# A nanobody against a Caulobacteraceae ribbon-helix-helix protein

An arginine on one of the target's helices met the starting nanobody in several ways at once: a glutamate paired with its charge, aromatic rings lay against it, and another arginine sat close by. The target was a ribbon-helix-helix domain-containing protein from Caulobacteraceae, possibly a single domain of it. Every structure and binding effect described here was computed, and none was measured.

Target sequence: MPGLKKRSLLLGGHATSVALEPEFWAVLEDMSAKRKTSLAKLIAAIDGERGDHLLASSCRLTALAYSLSVPERARGRSPKEQPPSKPDVAQT

Starting nanobody (VHH): DVQLVESGGGLVQAGGSLGLSCAASGTISSGDRVGWYRQAPGKQREMVATSWFKSITNYADSAKGRFTISRDNAKNTVYLQMNSLKPEDTAVYYCNYERYRFGSRATNYWGQGTQVTVSS

Numbering runs sequentially along each chain and follows no antibody scheme. All swaps were in the binder. Each trial was built on and compared with the reference, meaning the best design up to that point.

## Trial 1

Y100->L, in CDR3, greatly improved predicted binding and became the reference. Leucine lay against target K34 and R35, as tyrosine had. The pose shifted, and binder R45 and Y94 left target P87. A smaller, flexible hydrophobe may have fitted better against the carbon stems of the two basic side chains.

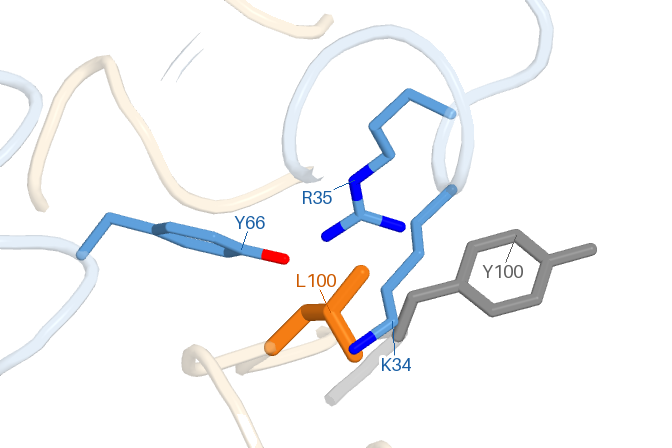
Y100->L beside target K34, R35 and Y66, with the old side chain gray, the new one orange and target residues blue. In every panel, a dashed line is a polar contact in that particular model; the text counts only contacts that most of the models share.

## Trial 2

With L100->F, the design came out far behind in the prediction. Phenylalanine still met target K34 and R35, in a shifted pose. Since both aromatics trailed leucine, the ring was a likelier problem than tyrosine's hydroxyl.

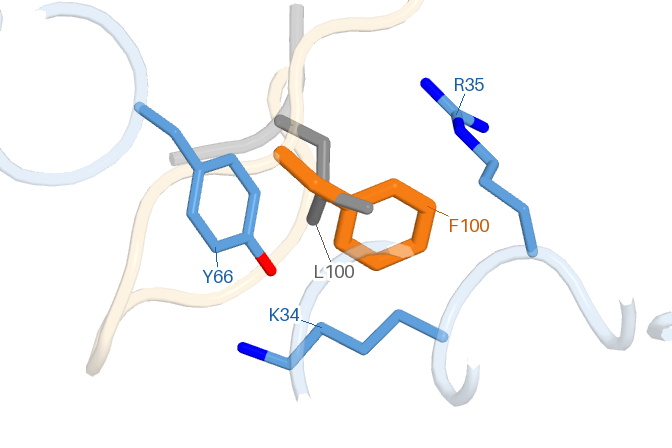
L100->F with target K34, R35 and Y66.

## Trial 3

R33->Q, W52->L and L100->Y together ranked far worse. No reliable pose emerged. In the reference, binder R33 had lain against the like-charged target R35, and W52 in CDR2 had covered target M31, R35, T37 and L42. Restoring tyrosine probably contributed, but the swaps could not be separated.

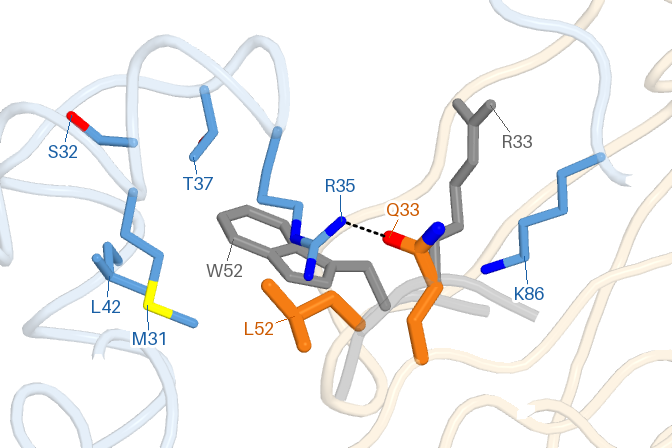
W52->L and R33->Q near target M31, R35, T37 and L42.

## Trial 4

Predicted binding was sharply reduced by K54->H, E98->Q and F102->L. The variant could not be placed with confidence. Binder K54 had contacted target E49, E98 had formed a salt bridge with target R35, and F102 had rested on target D30, Y66 and S67. Neutral glutamine cannot keep a salt bridge, making it one suspect.

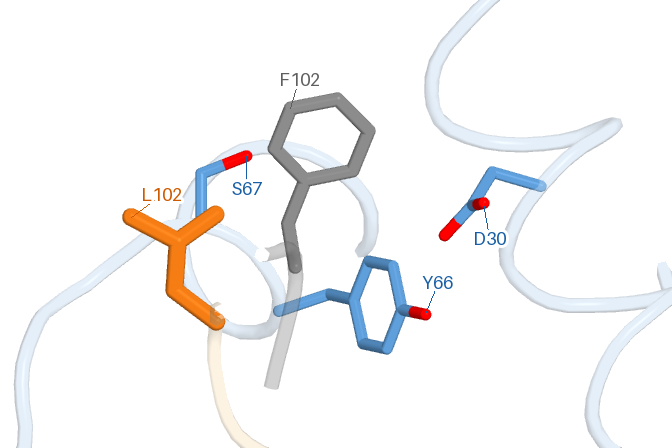
F102->L by target D30, Y66 and S67, with the variant laid onto the earlier pose.

## Trial 5

W52->F ranked better and was carried forward. The smaller ring kept target M31, R35 and L42 but gave up T37. As the pose shifted, binder R33 came off target R35, and binder F53 off target M31. Phenylalanine may have sat more comfortably on this largely nonpolar patch, though the lost contacts alone did not explain the gain.

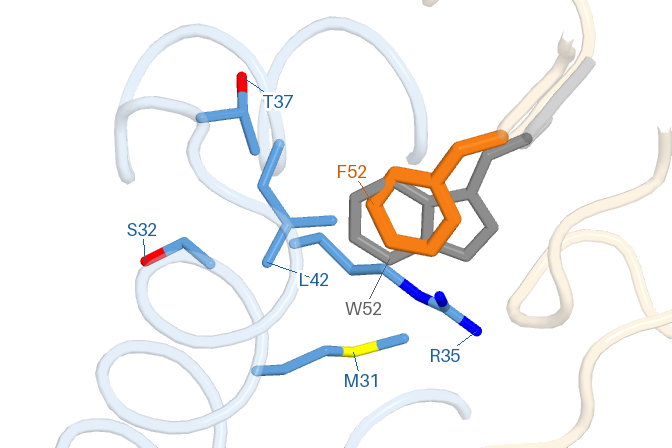
W52->F among target M31, S32, R35, T37 and L42.

## Trial 6

S30->G, R33->E and F102->L came out ahead in the prediction, and all three entered the reference. In CDR1, glycine gave up serine's hydrogen bond to target E49. Glutamate removed a positive charge near target R35, while only grazing R35 and K86. Leucine kept the backbone pairing with target Y66 and the contact with D30, and also reached S67.

In the shifted pose, new hydrogen bonds joined binder G31 to target R35, binder N73 to target E49, and binder N96 to target K86. Relieved repulsion was a plausible benefit, but no swap was isolated.

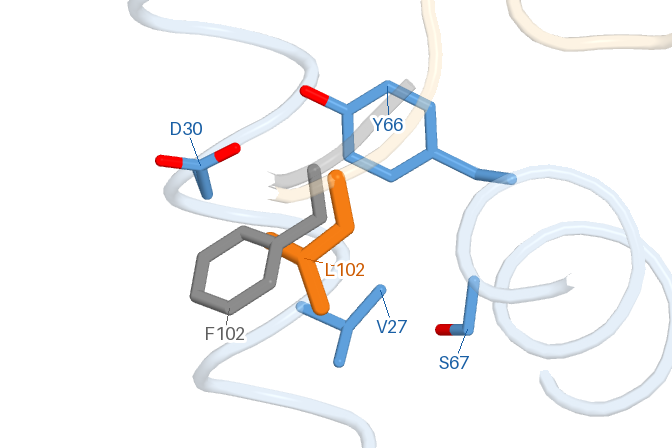
F102->L by target V27, D30, Y66 and S67, with the old binder laid onto the new pose.

## Trial 7

R101->Y, in CDR3, ranked far worse. Arginine had hydrogen-bonded to the backbone of target A65 and leaned on Y66. Tyrosine instead reached target S69 and V70, bonding to the V70 backbone, while its own backbone bonded to target K34. Binder R99 lost target V70, and binder L102 lost its backbone pairing with Y66. The new bonds apparently did not replace the old anchoring.

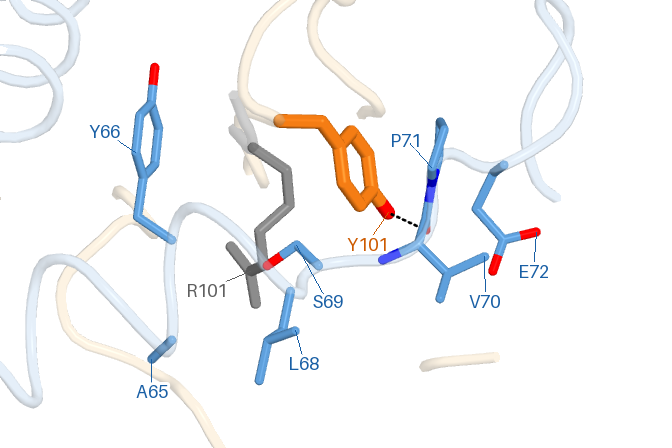
R101->Y along target A65, Y66, S69 and V70.

## Trial 8

The combination of R99->N, R101->A and L102->Y came out behind in the prediction. Asparagine only brushed target V70, where arginine had rested. Alanine met target S69 in place of A65 and Y66. Tyrosine kept the backbone pairing with Y66 and exchanged target S67 for V27. Elsewhere, binder M47 gained target V89 and binder I56 lost target K41. The cost could not be assigned to one swap.

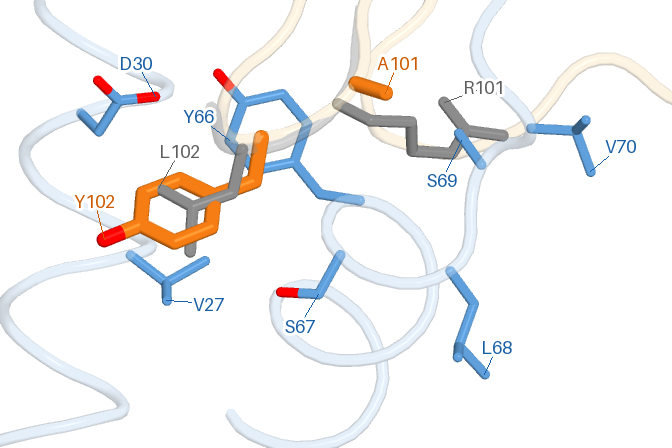
L102->Y and R101->A near target V27, D30, Y66 and S69.

## Trial 9

F53->Y, in CDR2, greatly reduced predicted binding. Phenylalanine had nestled among target L42, A45, I46 and E49, whereas the variant had no dependable pose. This mostly hydrophobic helix face may have offered a polar group neither room nor a partner.

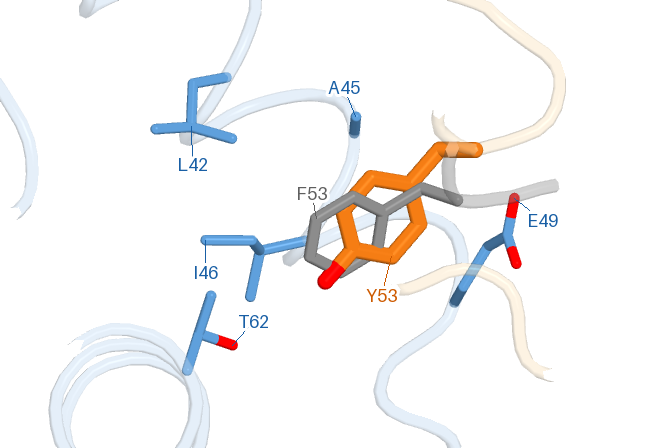
F53->Y among target L42, A45, I46, E49 and T62.

## Trial 10

The design with I56->V, also in CDR2, ranked far worse. Isoleucine had spanned target K41 and A45, but valine merely skimmed A45. Binder L100 also lost the contact it had by then made with target Y66. Isoleucine's extra carbon seemed necessary to reach the helix.

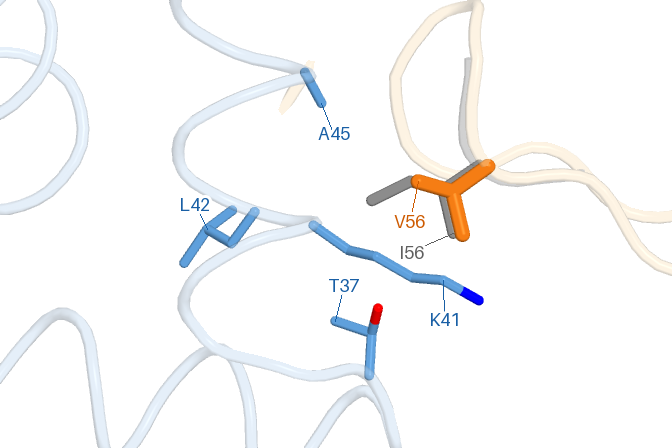
I56->V facing target T37, K41, L42 and A45.

## Trial 11

R101->S fell far behind in the prediction. The contacts with target A65 and Y66 gave way to hydrogen bonds with target K34 and S69. The pose moved, separating binder R99 from target V70 and binder L100 from target Y66. Serine was presumably too short to reproduce arginine's bond to A65.

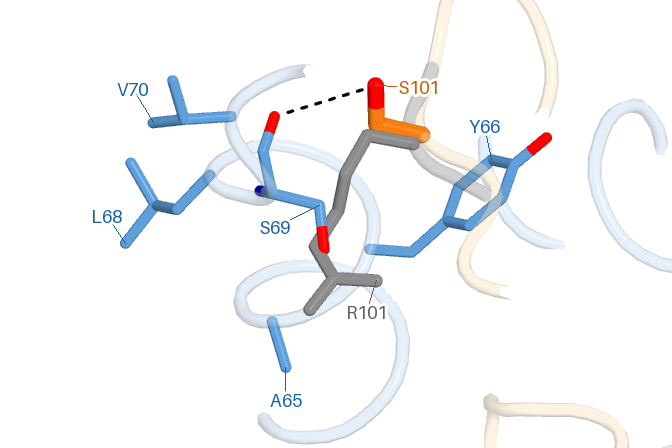
R101->S near target A65, Y66, S69 and V70.

## Trial 12

After Y109->L, at the end of CDR3, predicted binding was much reduced. Tyrosine had only grazed target R77, and leucine made no lasting contact. The pose shifted, and binder R99, L102 and N108 lost contacts with target V70, S67 and K86, respectively. So faint a direct contact hardly explained the drop; the ring may have supported the loop's shape.

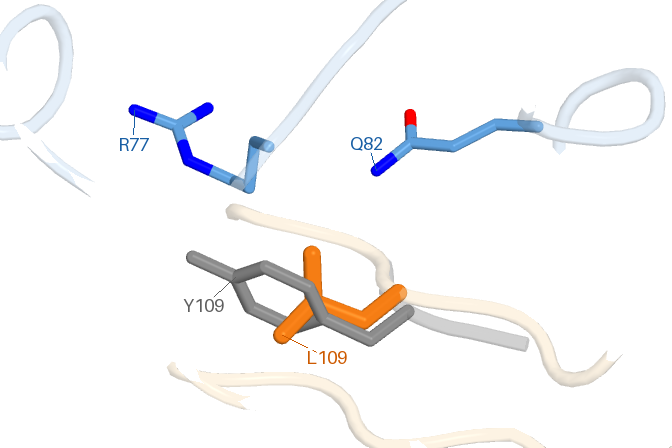
Y109->L near target R77 and Q82.

## Trial 13

R101->F ranked far worse. The ring left target A65 and Y66 for S69, V70 and P71, and the residue's backbone bonded to target K34. In the altered pose, binder I56, N73 and R99 lost target K41, E49 and V70, respectively. As with tyrosine and serine, new contacts seemed a poor substitute for arginine's hold on A65.

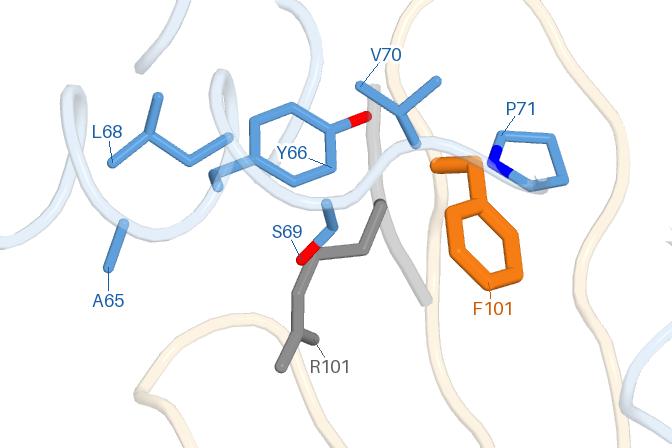
R101->F along target A65, Y66, S69, V70 and P71.

## Trial 14

Together, F52->Y, E98->Q and R99->K left the design far behind in the prediction. Its placement was uncertain. The swaps added a hydroxyl beside target M31 and L42, removed the charge paired with target R35 and K86, and shortened the side chain on target V70. Both variants containing E98->Q had lacked a reliable pose, which implicated that charge without isolating it.

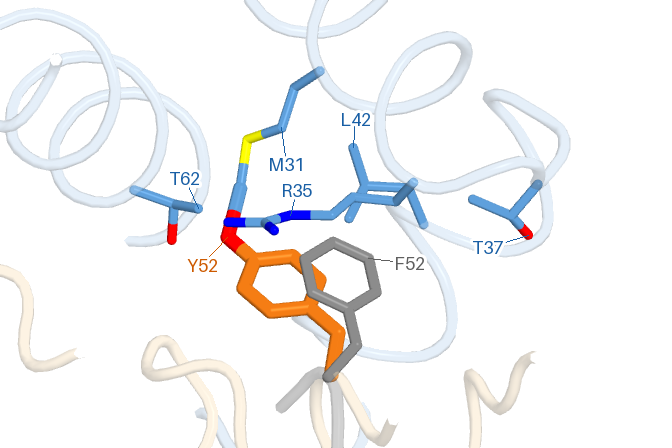
F52->Y among target M31, R35, T37, L42 and T62.

## Trial 15

Predicted binding was greatly reduced with F53->Q. No trustworthy pose remained once the ring against target L42, A45, I46 and E49 was gone. Taken with the tyrosine result, this suggested a need for a fully nonpolar side chain.

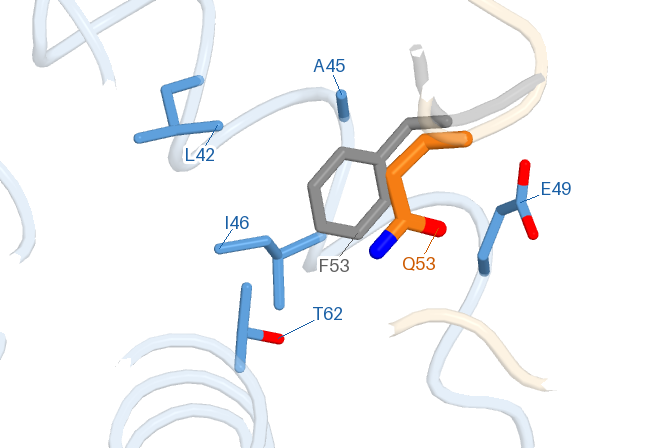
F53->Q among target L42, A45, I46, E49 and T62.

## Trial 16

A variant carrying E33->P, L100->I and N108->D ranked far worse. Proline settled against target R35, isoleucine moved from target K34, R35 and Y66 to A65 and S69, and aspartate lost asparagine's hydrogen bond to target K86. Binder I56 slid from target K41 toward T37 and L42, and binder G31 lost its bond to R35. The rearrangement was too broad to trace to one swap.

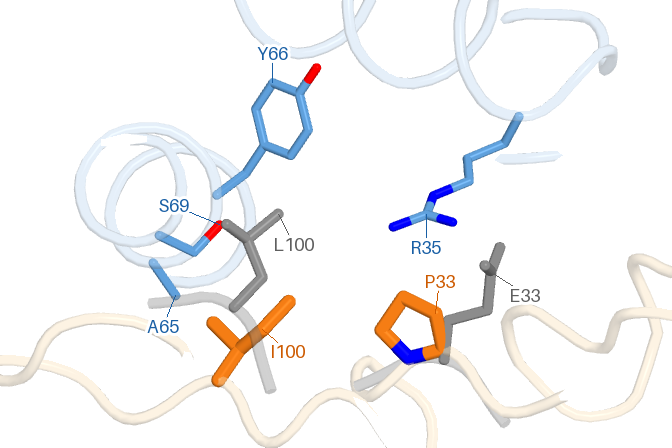
L100->I and E33->P near target R35, A65, Y66 and S69, with the old binder laid onto the new pose.

## Trial 17

G31->H, S55->K and L100->A came out far behind in the prediction. Histidine met target M31 but lacked glycine's backbone bond to R35. Lysine, like serine before it, only skimmed target E49. Alanine scarcely reached target K34, R35 and Y66. The pose shifted, and new backbone bonds to K34 apparently did not offset the losses, which included binder R101's bond to target A65.

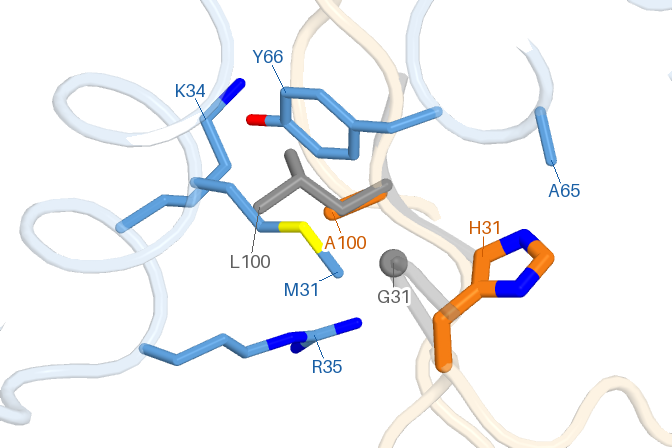
G31->H and L100->A near target M31, K34, R35, A65 and Y66.

## Trial 18

L100->S ranked worse. Serine made only faint contact with target K34, R35 and Y66, which leucine had covered. In the shifted pose, binder R101 gained a backbone bond to K34, but binder G31 lost target R35 and binder R99 lost target V70. A small polar residue probably underfilled a spot that also disfavored aromatic rings.

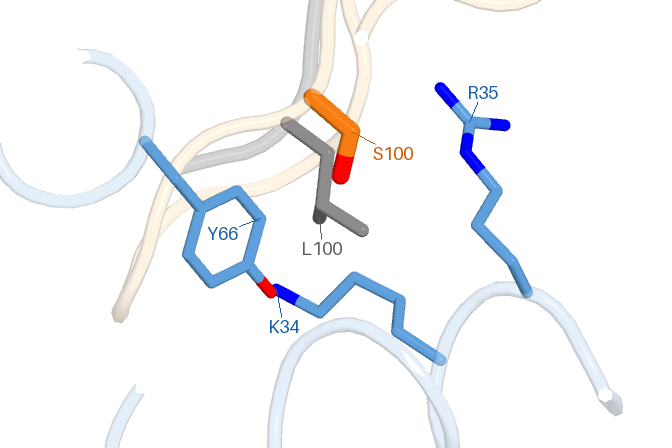
L100->S with target K34, R35 and Y66.

## The best design and what the target wants

The best design came from trial 6 and carried S30->G, R33->E, W52->F, Y100->L and F102->L. It ranked far better than the start, with a confidently predicted interface.

Final sequence: DVQLVESGGGLVQAGGSLGLSCAASGTISGGDEVGWYRQAPGKQREMVATSFFKSITNYADSAKGRFTISRDNAKNTVYLQMNSLKPEDTAVYYCNYERLRLGSRATNYWGQGTQVTVSS

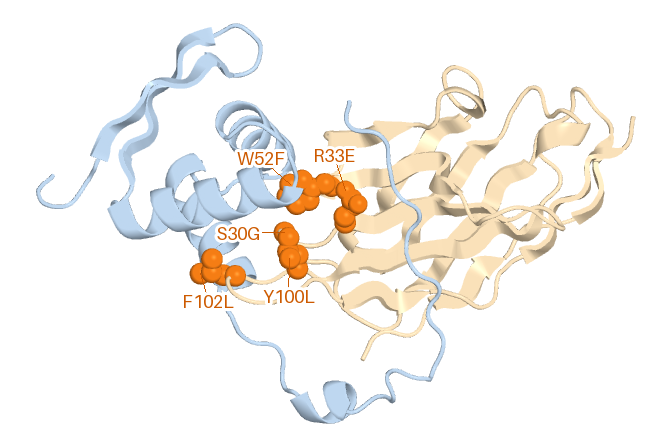
The final complex, with the target pale blue, the binder pale orange and side chains that differ from the start as orange spheres.

In CDR2, the predictions favored nonpolar side chains against the target's helices: F52 on target M31, R35 and L42, F53 on target L42, A45 and I46, and I56 reaching target K41 and A45.

In CDR3, they favored the medium-sized, aliphatic L100 against target K34, R35 and Y66, and the long R101 bonded to the target A65 backbone. Binder Y109 was worth keeping, perhaps for loop shape. With less certainty, because these positions changed only in combinations, they favored an acidic E98 between target R35 and K86, no positive charge at binder position 33, and a residue 102 whose backbone paired with target Y66.

The predictions disfavored polar groups at binder position 53, a shorter side chain at 56, aromatic or small polar residues at 100, and every replacement tried for R101.